Side-chain replacements in an antibody Fv against small nuclear ribonucleoprotein E

The target, small nuclear ribonucleoprotein E from Eumalacostraca: MSYAGKPKVQKVMVQPINLIFRYLQSRARVQVWLYENQNLRIEGHIIGFDEYMNVMLDQAEEVHMKKGTRKTVGRILLKGDNITLIQNSNPEIDVSGGL

The starting Fv: VH: QVQLVQSGAEVKKPGSSVKVSCKASGGTLSKYIIGWVRQAPGQGLEWVGSVIVFIGKPNYARKFQGRVTITADKSSNIAYMELTSLRFEDTAVYYCARVYREKGNRMYSLEGLSFDVWGQGTTVTVSS VL: QSALTQPPSASGSPGQSVTISCTGTYNDIGRNNYVSWYQQHAGKVPKLMIFEVSKRPSGVPDRFSGSKSGNTASLTVSGLQAEDEADYYCSSYAGPDNGAVFGGGTKLTVL

In silico complex, binder last:
Amino acid sequence: MSYAGKPKVQKVMVQPINLIFRYLQSRARVQVWLYENQNLRIEGHIIGFDEYMNVMLDQAEEVHMKKGTRKTVGRILLKGDNITLIQNSNPEIDVSGGL
Amino acid sequence: QVQLVQSGAEVKKPGSSVKVSCKASGGTLSKYIIGWVRQAPGQGLEWVGSVIVFIGKPNYARKFQGRVTITADKSSNIAYMELTSLRFEDTAVYYCARVYREKGNRMYSLEGLSFDVWGQGTTVTVSS
Amino acid sequence: QSALTQPPSASGSPGQSVTISCTGTYNDIGRNNYVSWYQQHAGKVPKLMIFEVSKRPSGVPDRFSGSKSGNTASLTVSGLQAEDEADYYCSSYAGPDNGAVFGGGTKLTVL
Repeated sequence: MSYAGKPKVQKVMVQPINLIFRYLQSRARVQVWLYENQNLRIEGHIIGFDEYMNVMLDQAEEVHMKKGTRKTVGRILLKGDNITLIQNSNPEIDVSGGL
Repeated sequence: QVQLVQSGAEVKKPGSSVKVSCKASGGTLSKYIIGWVRQAPGQGLEWVGSVIVFIGKPNYARKFQGRVTITADKSSNIAYMELTSLRFEDTAVYYCARVYREKGNRMYSLEGLSFDVWGQGTTVTVSS
Repeated sequence: QSALTQPPSASGSPGQSVTISCTGTYNDIGRNNYVSWYQQHAGKVPKLMIFEVSKRPSGVPDRFSGSKSGNTASLTVSGLQAEDEADYYCSSYAGPDNGAVFGGGTKLTVL
């Protein structure tokens, strides 16, 4: 993995990572929306991240939106390129805080 | 191997400020979480705060909130801790230290602040 | 006042085992597995001996072991040697607002 040859893209990535850091700091349980899979979301507590937005979740659950069921999956790593959105699993509380 | 080298001893008056530097050598500071831990004479260890250097976001112990600023300059490979409104009880040795991460683990976390590499310490004496 | 309670001193003869306790609350020791132990010789910087309750960094001999029961963590030094004479500090993670909290330290004397 090399940082050479990455022009201005890292500055854009810092903004999404600031949100991830805030969730890590607050111990919030988050819901993660997956790229091109509207039927499956992952919920869990963020316990770690890296500069590529790979995210470690603990006490994670698969949330099957079509069936309305949940499956406990424990501690997992989500690859950053599979993530489209991260939000507090209770958005009424988080939305008022601002980013 | 990675070393953390700190700035020299400081003698300060009450009400003034001190800024301690911590330079990494043998490694790249931007890959680290750097903590600051102090030790008053004859006393134990006390966490002051830490910074995830890559994103520049610090966490501070509640006791120091409002008086401490922890920063890092990735280009110079130096972390800083500034403590303002100094009091006599701030007399201590101030250490910077790297948070341990298992080999190959690039994850940043606020959990489990275990410090594996320590600077030599900077003695700050607050005296009138 | 330390967040974690350690005995102020401990002693043993060469070859013996010594156990140092570190007692906190559910929120700082009981609920998580982030207990660390540091050795500090006089005039030296601290050295990480144990992390995550019972894990040893590379280069730390296996005669140093850690454990946890309820709200009490323990460091056991077996086969005690003269160079083990030092101050020992426990620490744990107490959440983002409190960070690393430390015990008051235990001076280990080798008789």

The site combines the target's helical residues I17, F21, L24 and Q25 with its strand residues I47 to D50 and the loop residues R27 and E51. Binder residues are marked VH or VL and numbered sequentially along each chain; unmarked residues are the target's. All structures here are modelled, so every effect on binding is a prediction rather than a measurement. Each variant is compared with the parent sequence, the best design up to that point.

1. Q: Is the VH S109M variant a stronger binder? A: No, it is predicted to be far weaker. In CDR-H3, VH S109 hydrogen-bonds to the backbone of the target's I47. Methionine has no hydroxyl and needs more room, which probably explains why the variant finds no reliable binding position.

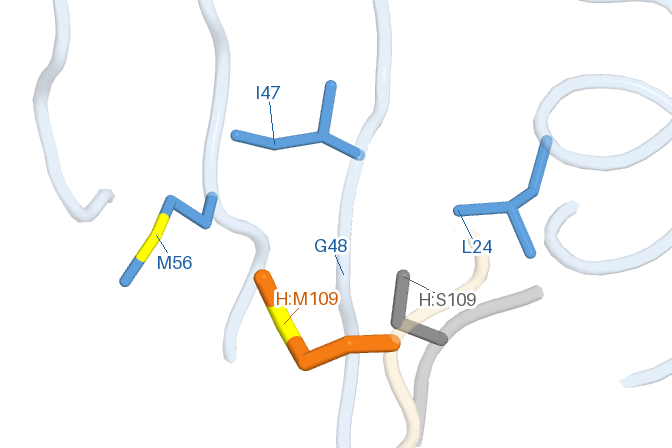
VH S109M near target L24, I47, G48 and M56, with the old side chain gray, the new one orange and target residues blue. In every panel, a dashed line is a polar contact in that particular model; some don't hold up in repeat predictions, and the text doesn't count them.

2. Q: Do VL R31K and VL P96F together help or harm binding? A: They harm it, by prediction. VL R31 in CDR-L1 lies near the target's R27, and lysine keeps that pairing of positive charges. VL P96 in CDR-L3 rests against Q25 and R27, where phenylalanine may be too bulky. The variant's placement is uncertain, and neither replacement can be blamed alone.

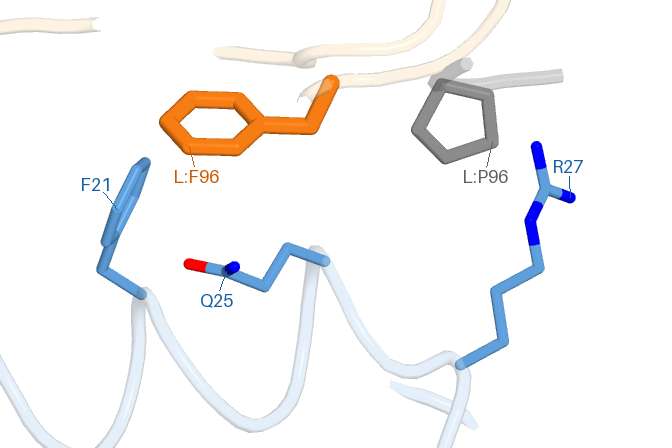
VL P96F with target F21, Q25 and R27.

3. Q: What happens to binding if we go with VH L110D? A: Predicted binding gets much weaker. VH L110 in CDR-H3 nestles against F21, L24 and Q25 on the target's helix. Aspartate brings a charge, costly to strip of water, to a largely nonpolar patch. That is the likely trouble, though no dependable complex emerges.

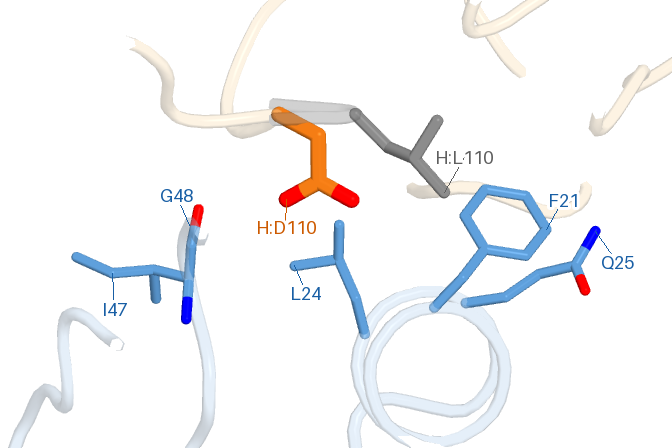
VH L110D, overlaid on the parent's pose, with target F21, L24, Q25, I47 and G48.

4. Q: How would you characterise the effect of VH I55D with VH K57M? A: Very unfavourable: modelled binding suffers greatly. In CDR-H2, VH I55 touches the target's I17, F21 and F49, while VH K57 lies against F21. The variant does not dock convincingly. Aspartate among three hydrophobic residues is the natural suspect, but the loss of lysine may also matter.

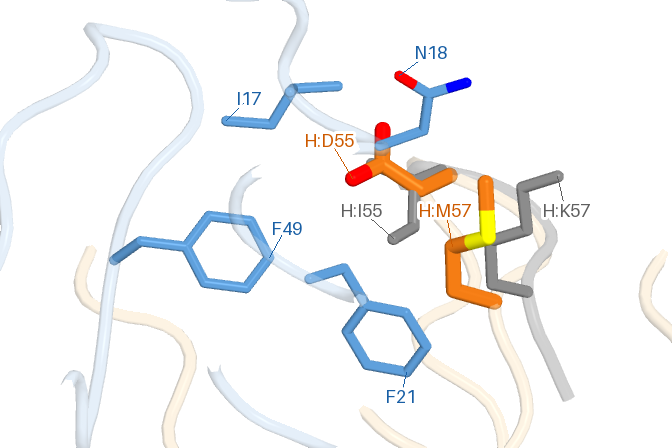
VH I55D and VH K57M with target I17, N18, F21 and F49.

5. Q: Does the VH L110F variant show enhanced affinity over the parent sequence? A: No, predicted affinity is diminished, and the binding position is unresolved. The loss is smaller than with aspartate. Phenylalanine stays hydrophobic, so we can infer that the space beside the target's F21, L24 and Q25 also selects for shape, preferring branched leucine to a flat ring.

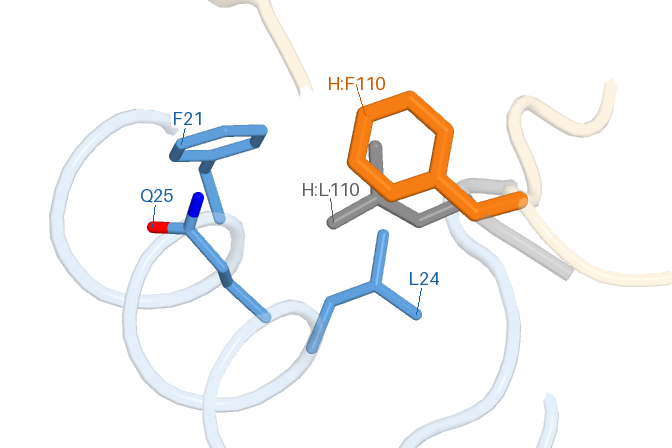
VH L110F with target F21, L24 and Q25.

6. Q: Is the VH M107H variant a stronger binder? A: No, it is computed to be far weaker. VH M107 in CDR-H3 lays its flexible, nonpolar side chain against the target's F49 and L77. Histidine is stiffer and more polar, and presumably cannot mould itself to that surface; the model settles on no clear arrangement.

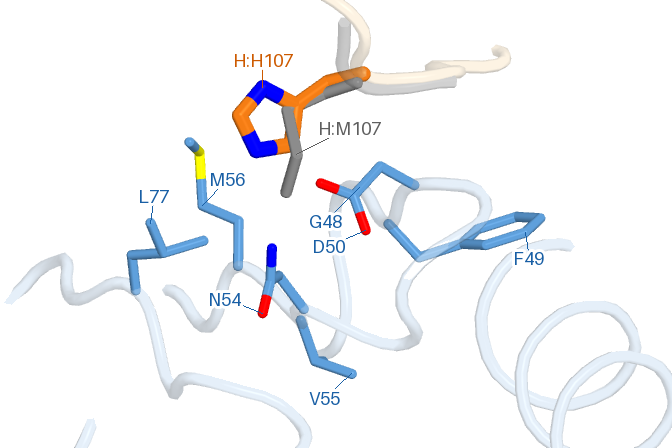
VH M107H with target residues including F49, M56 and L77.

7. Q: Does pairing VH Y108A with VH L110E help or harm binding? A: It does great predicted harm, leaving no trustworthy complex. VH Y108 in CDR-H3 contacts the target's F49 and D50, and its backbone hydrogen-bonds to that of F49. Alanine could keep that bond but gives up the ring. Glutamate at VH 110 again puts an acid by the helix, so the cost of losing tyrosine cannot be separated out.

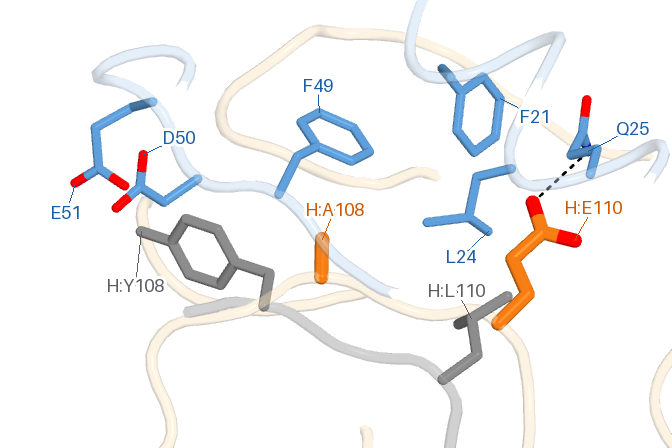
VH Y108A and VH L110E with target F21, L24, Q25, F49, D50 and E51.

8. Q: What happens to binding if we go with VH K31N and VH I55Q? A: It is expected to get much weaker. VH K31 in CDR-H1 has no persistent target contact in the parent sequence, whereas VH I55 meets I17, F21 and F49. The variant has no reliable placement. A polar amide seems ill suited to that cluster, although this variant does not isolate it.

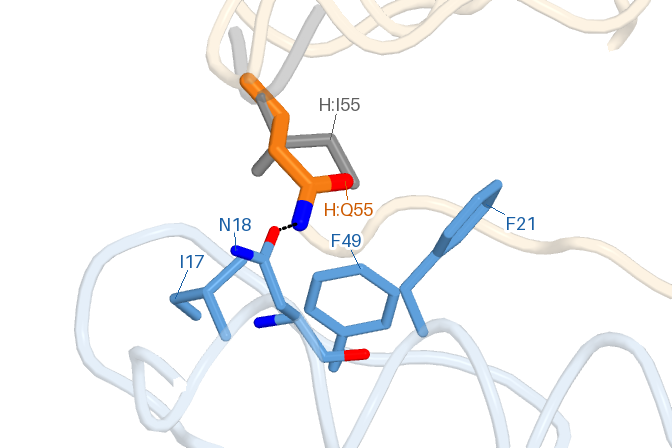
VH I55Q with target I17, N18, F21 and F49.

9. Q: How would you characterise the effect of VH P58L? A: Very unfavourable: predicted binding falls steeply, and the docking becomes uncertain. VH P58 only grazes the target's F21 and Q25, too little to explain the loss. Proline may instead hold CDR-H2 in shape for its neighbours, including VH N59, which hydrogen-bonds to Q25.

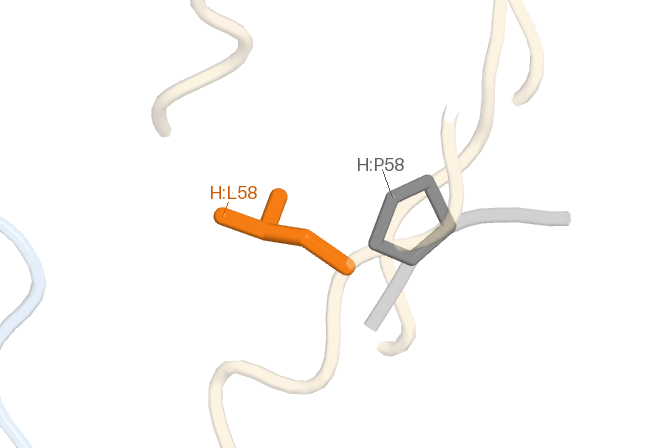
VH P58L, with no target residue close enough to draw.

10. Q: Does the VL G99P variant show enhanced affinity over the parent sequence? A: Yes, predicted affinity is enhanced. Neither residue at this CDR-L3 position keeps contact with the target, but CDR-H3 contacts shift. VH E111 now meets I47, while VH R106 loses its salt bridge to E51 and VH L110 loses contact with F21. These changes do not clearly explain the gain; proline may stiffen CDR-L3 usefully. This variant becomes the parent sequence.

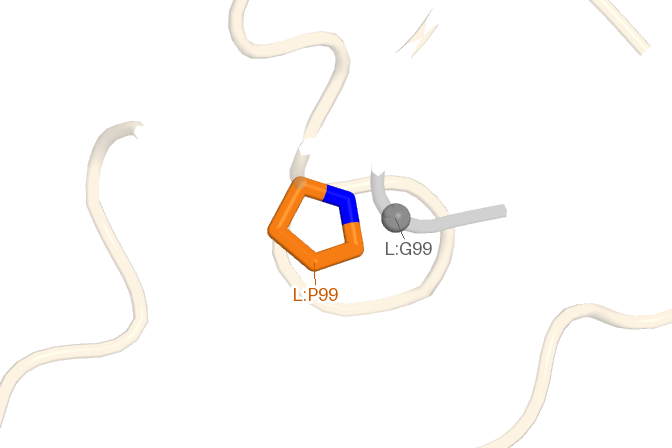
VL G99P, with no target residue within drawing range.

11. Q: Is the VH S109M variant a stronger binder in this background? A: No, it is again predicted to be far weaker, with no convincing complex. VH S109 still hydrogen-bonds to the target's I47 backbone in the parent sequence. The repeated loss suggests a need for a compact hydrogen-bonding side chain here.

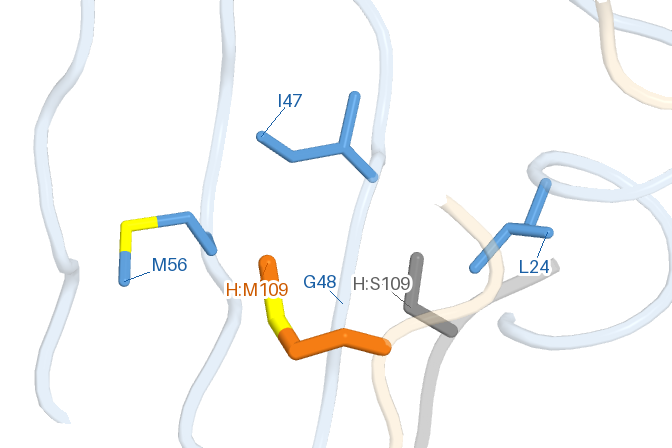
VH S109M with target L24, I47, G48 and M56.

12. Q: Does VH Y32E help or harm binding? A: It helps, according to the prediction. Neither tyrosine nor glutamate at this CDR-H1 position has a lasting target contact, so the contacts offer no explanation. An indirect effect on loop shape or charge is possible. The replacement joins VL G99P in the parent sequence.

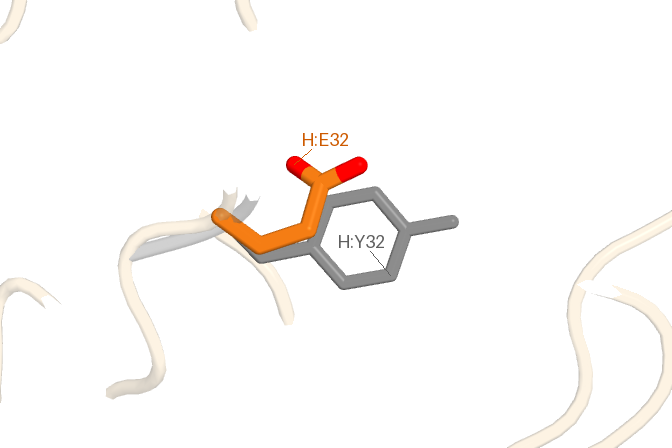
VH Y32E, with no target residue near enough to show.

13. Q: What happens to binding if we go with VH M107H and VL P96Y? A: Modelled binding gets much weaker. VH M107 now lies across the target's G48, F49, D50 and M56, while VL P96 only brushes Q25 and R27. The variant cannot be placed reliably. Histidine alone was very costly earlier and could account for this, leaving tyrosine's share unknown.

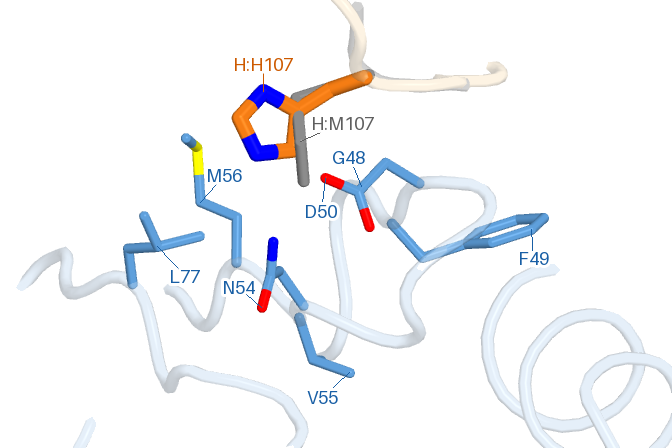
VH M107H with target residues including G48, F49, D50 and M56.

14. Q: How would you characterise the effect of VH N105S? A: Unfavourable: predicted binding suffers. Neither asparagine nor serine at this CDR-H3 position steadily touches the target, and VH K57 even gains a contact with N18. The contacts leave the loss unexplained; asparagine may support the loop's conformation.

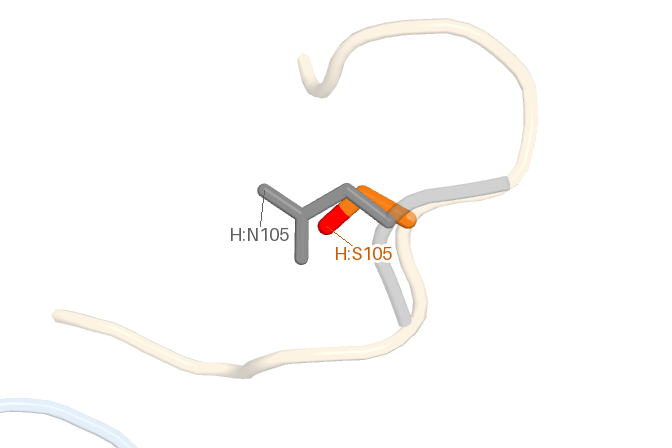
VH N105S, with no target residue close enough to draw.

15. Q: Does the variant with VH F54D and VH S109T show enhanced affinity over the parent sequence? A: Yes, computed affinity is enhanced. Threonine keeps the hydrogen bond to the target's I47 backbone and adds only a methyl group. In CDR-H2, VH F54 lay against E51, and aspartate now puts a like charge near it, normally a drawback. Elsewhere, VH K57 gains a hydrogen bond to N18 and VH L110 regains F21, while VH I52 loses F49. A better fit against the helix may outweigh the repulsion, but neither replacement can be credited alone. Both enter the parent sequence.

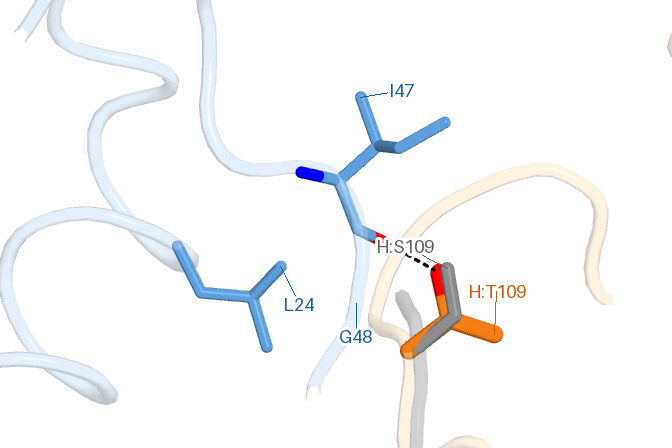
VH S109T with target L24, I47 and G48.

16. Q: Is the VH I52R variant a stronger binder? A: No, it is predicted to be far weaker, without a dependable docking. VH I52 in CDR-H2 sits against the target's F21. Arginine can pair with aromatic rings, but its length and charge probably fit poorly where compact isoleucine serves.

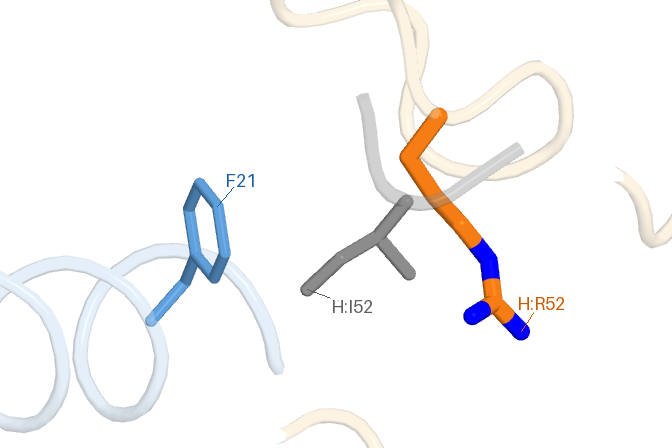
VH I52R with target F21.

17. Q: Does VL P96L help or harm binding? A: It harms predicted binding. VL P96 now touches the target's S26, whereas leucine contacts Q25 and R27. The VH P58 backbone gains a hydrogen bond to Q25, but VH K57 loses its bond to N18. The larger side chain may nudge the Fv into a poorer position, consistent with the losses in variants carrying aromatic rings here.

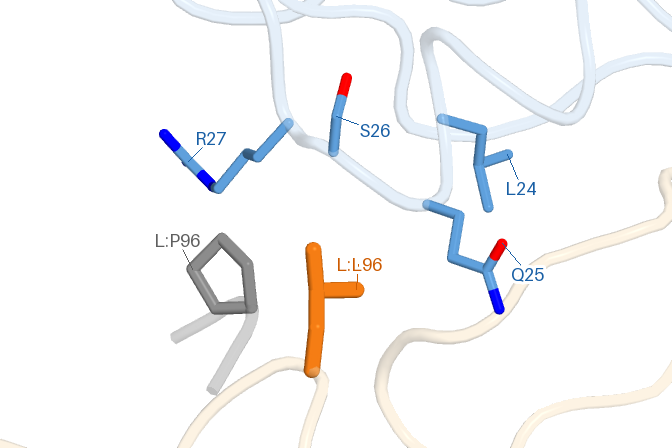
VL P96L with target L24, Q25, S26 and R27.

18. Q: What happens to binding if we go with VH I52F and VH E111Y? A: Predicted binding gets much weaker. Phenylalanine still touches the target's F21, but VH L110 no longer does. In CDR-H3, VH E111 contacts R27 and I47 and forms a salt bridge with R27; tyrosine keeps the I47 contact but offers R27 a hydrogen bond instead. Crowding at F21, the lost charge pair or both may be responsible.

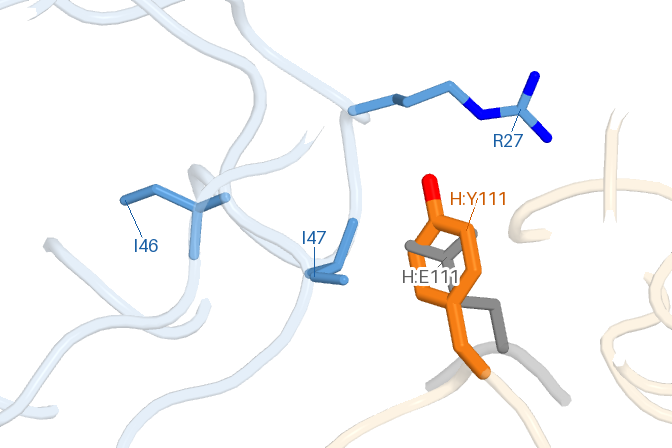
VH E111Y with target R27, I46 and I47.

The best design carries VH Y32E, VH F54D, VH S109T and VL G99P. It is predicted to bind far better than the start, with moderate confidence in the modelled interface.

Its sequence: VH: QVQLVQSGAEVKKPGSSVKVSCKASGGTLSKEIIGWVRQAPGQGLEWVGSVIVDIGKPNYARKFQGRVTITADKSSNIAYMELTSLRFEDTAVYYCARVYREKGNRMYTLEGLSFDVWGQGTTVTVSS VL: QSALTQPPSASGSPGQSVTISCTGTYNDIGRNNYVSWYQQHAGKVPKLMIFEVSKRPSGVPDRFSGSKSGNTASLTVSGLQAEDEADYYCSSYAGPDNPAVFGGGTKLTVL

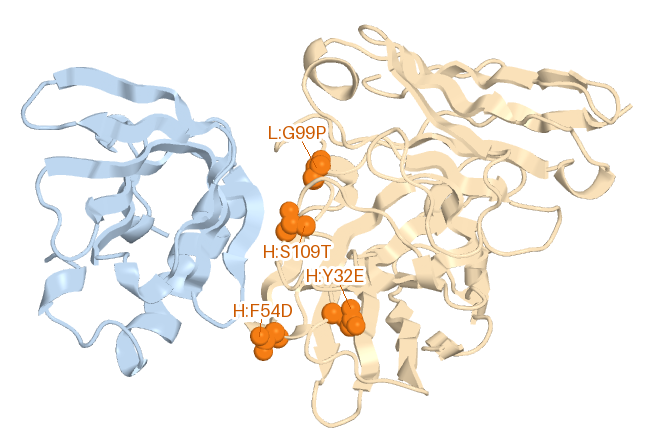
The whole final complex, with the target pale blue, the binder pale orange and side chains that differ from the start as orange spheres.

What, then, does this target want? The predictions favour aliphatic side chains around its F21: isoleucine at VH 52 and VH 55, and leucine at VH 110. Along its strand, they favour flexible methionine at VH 107 and a small hydroxyl-bearing residue at VH 109 to reach the I47 backbone, with VH Y108 pairing backbone to backbone with F49. Polar partners complete the final model: VH K57 with N18, VH N59 with Q25, VH E111 with R27 and VH K31 with E51, though none is tested alone.

Residues with little or no target contact matter too. The predictions favour proline at VH 58, VL 96 and VL 99, glutamate at VH 32 and asparagine at VH 105. They argue against charged or polar replacements in the hydrophobic patches, and against extra bulk at VH 52, VH 109, VH 110 and VL 96.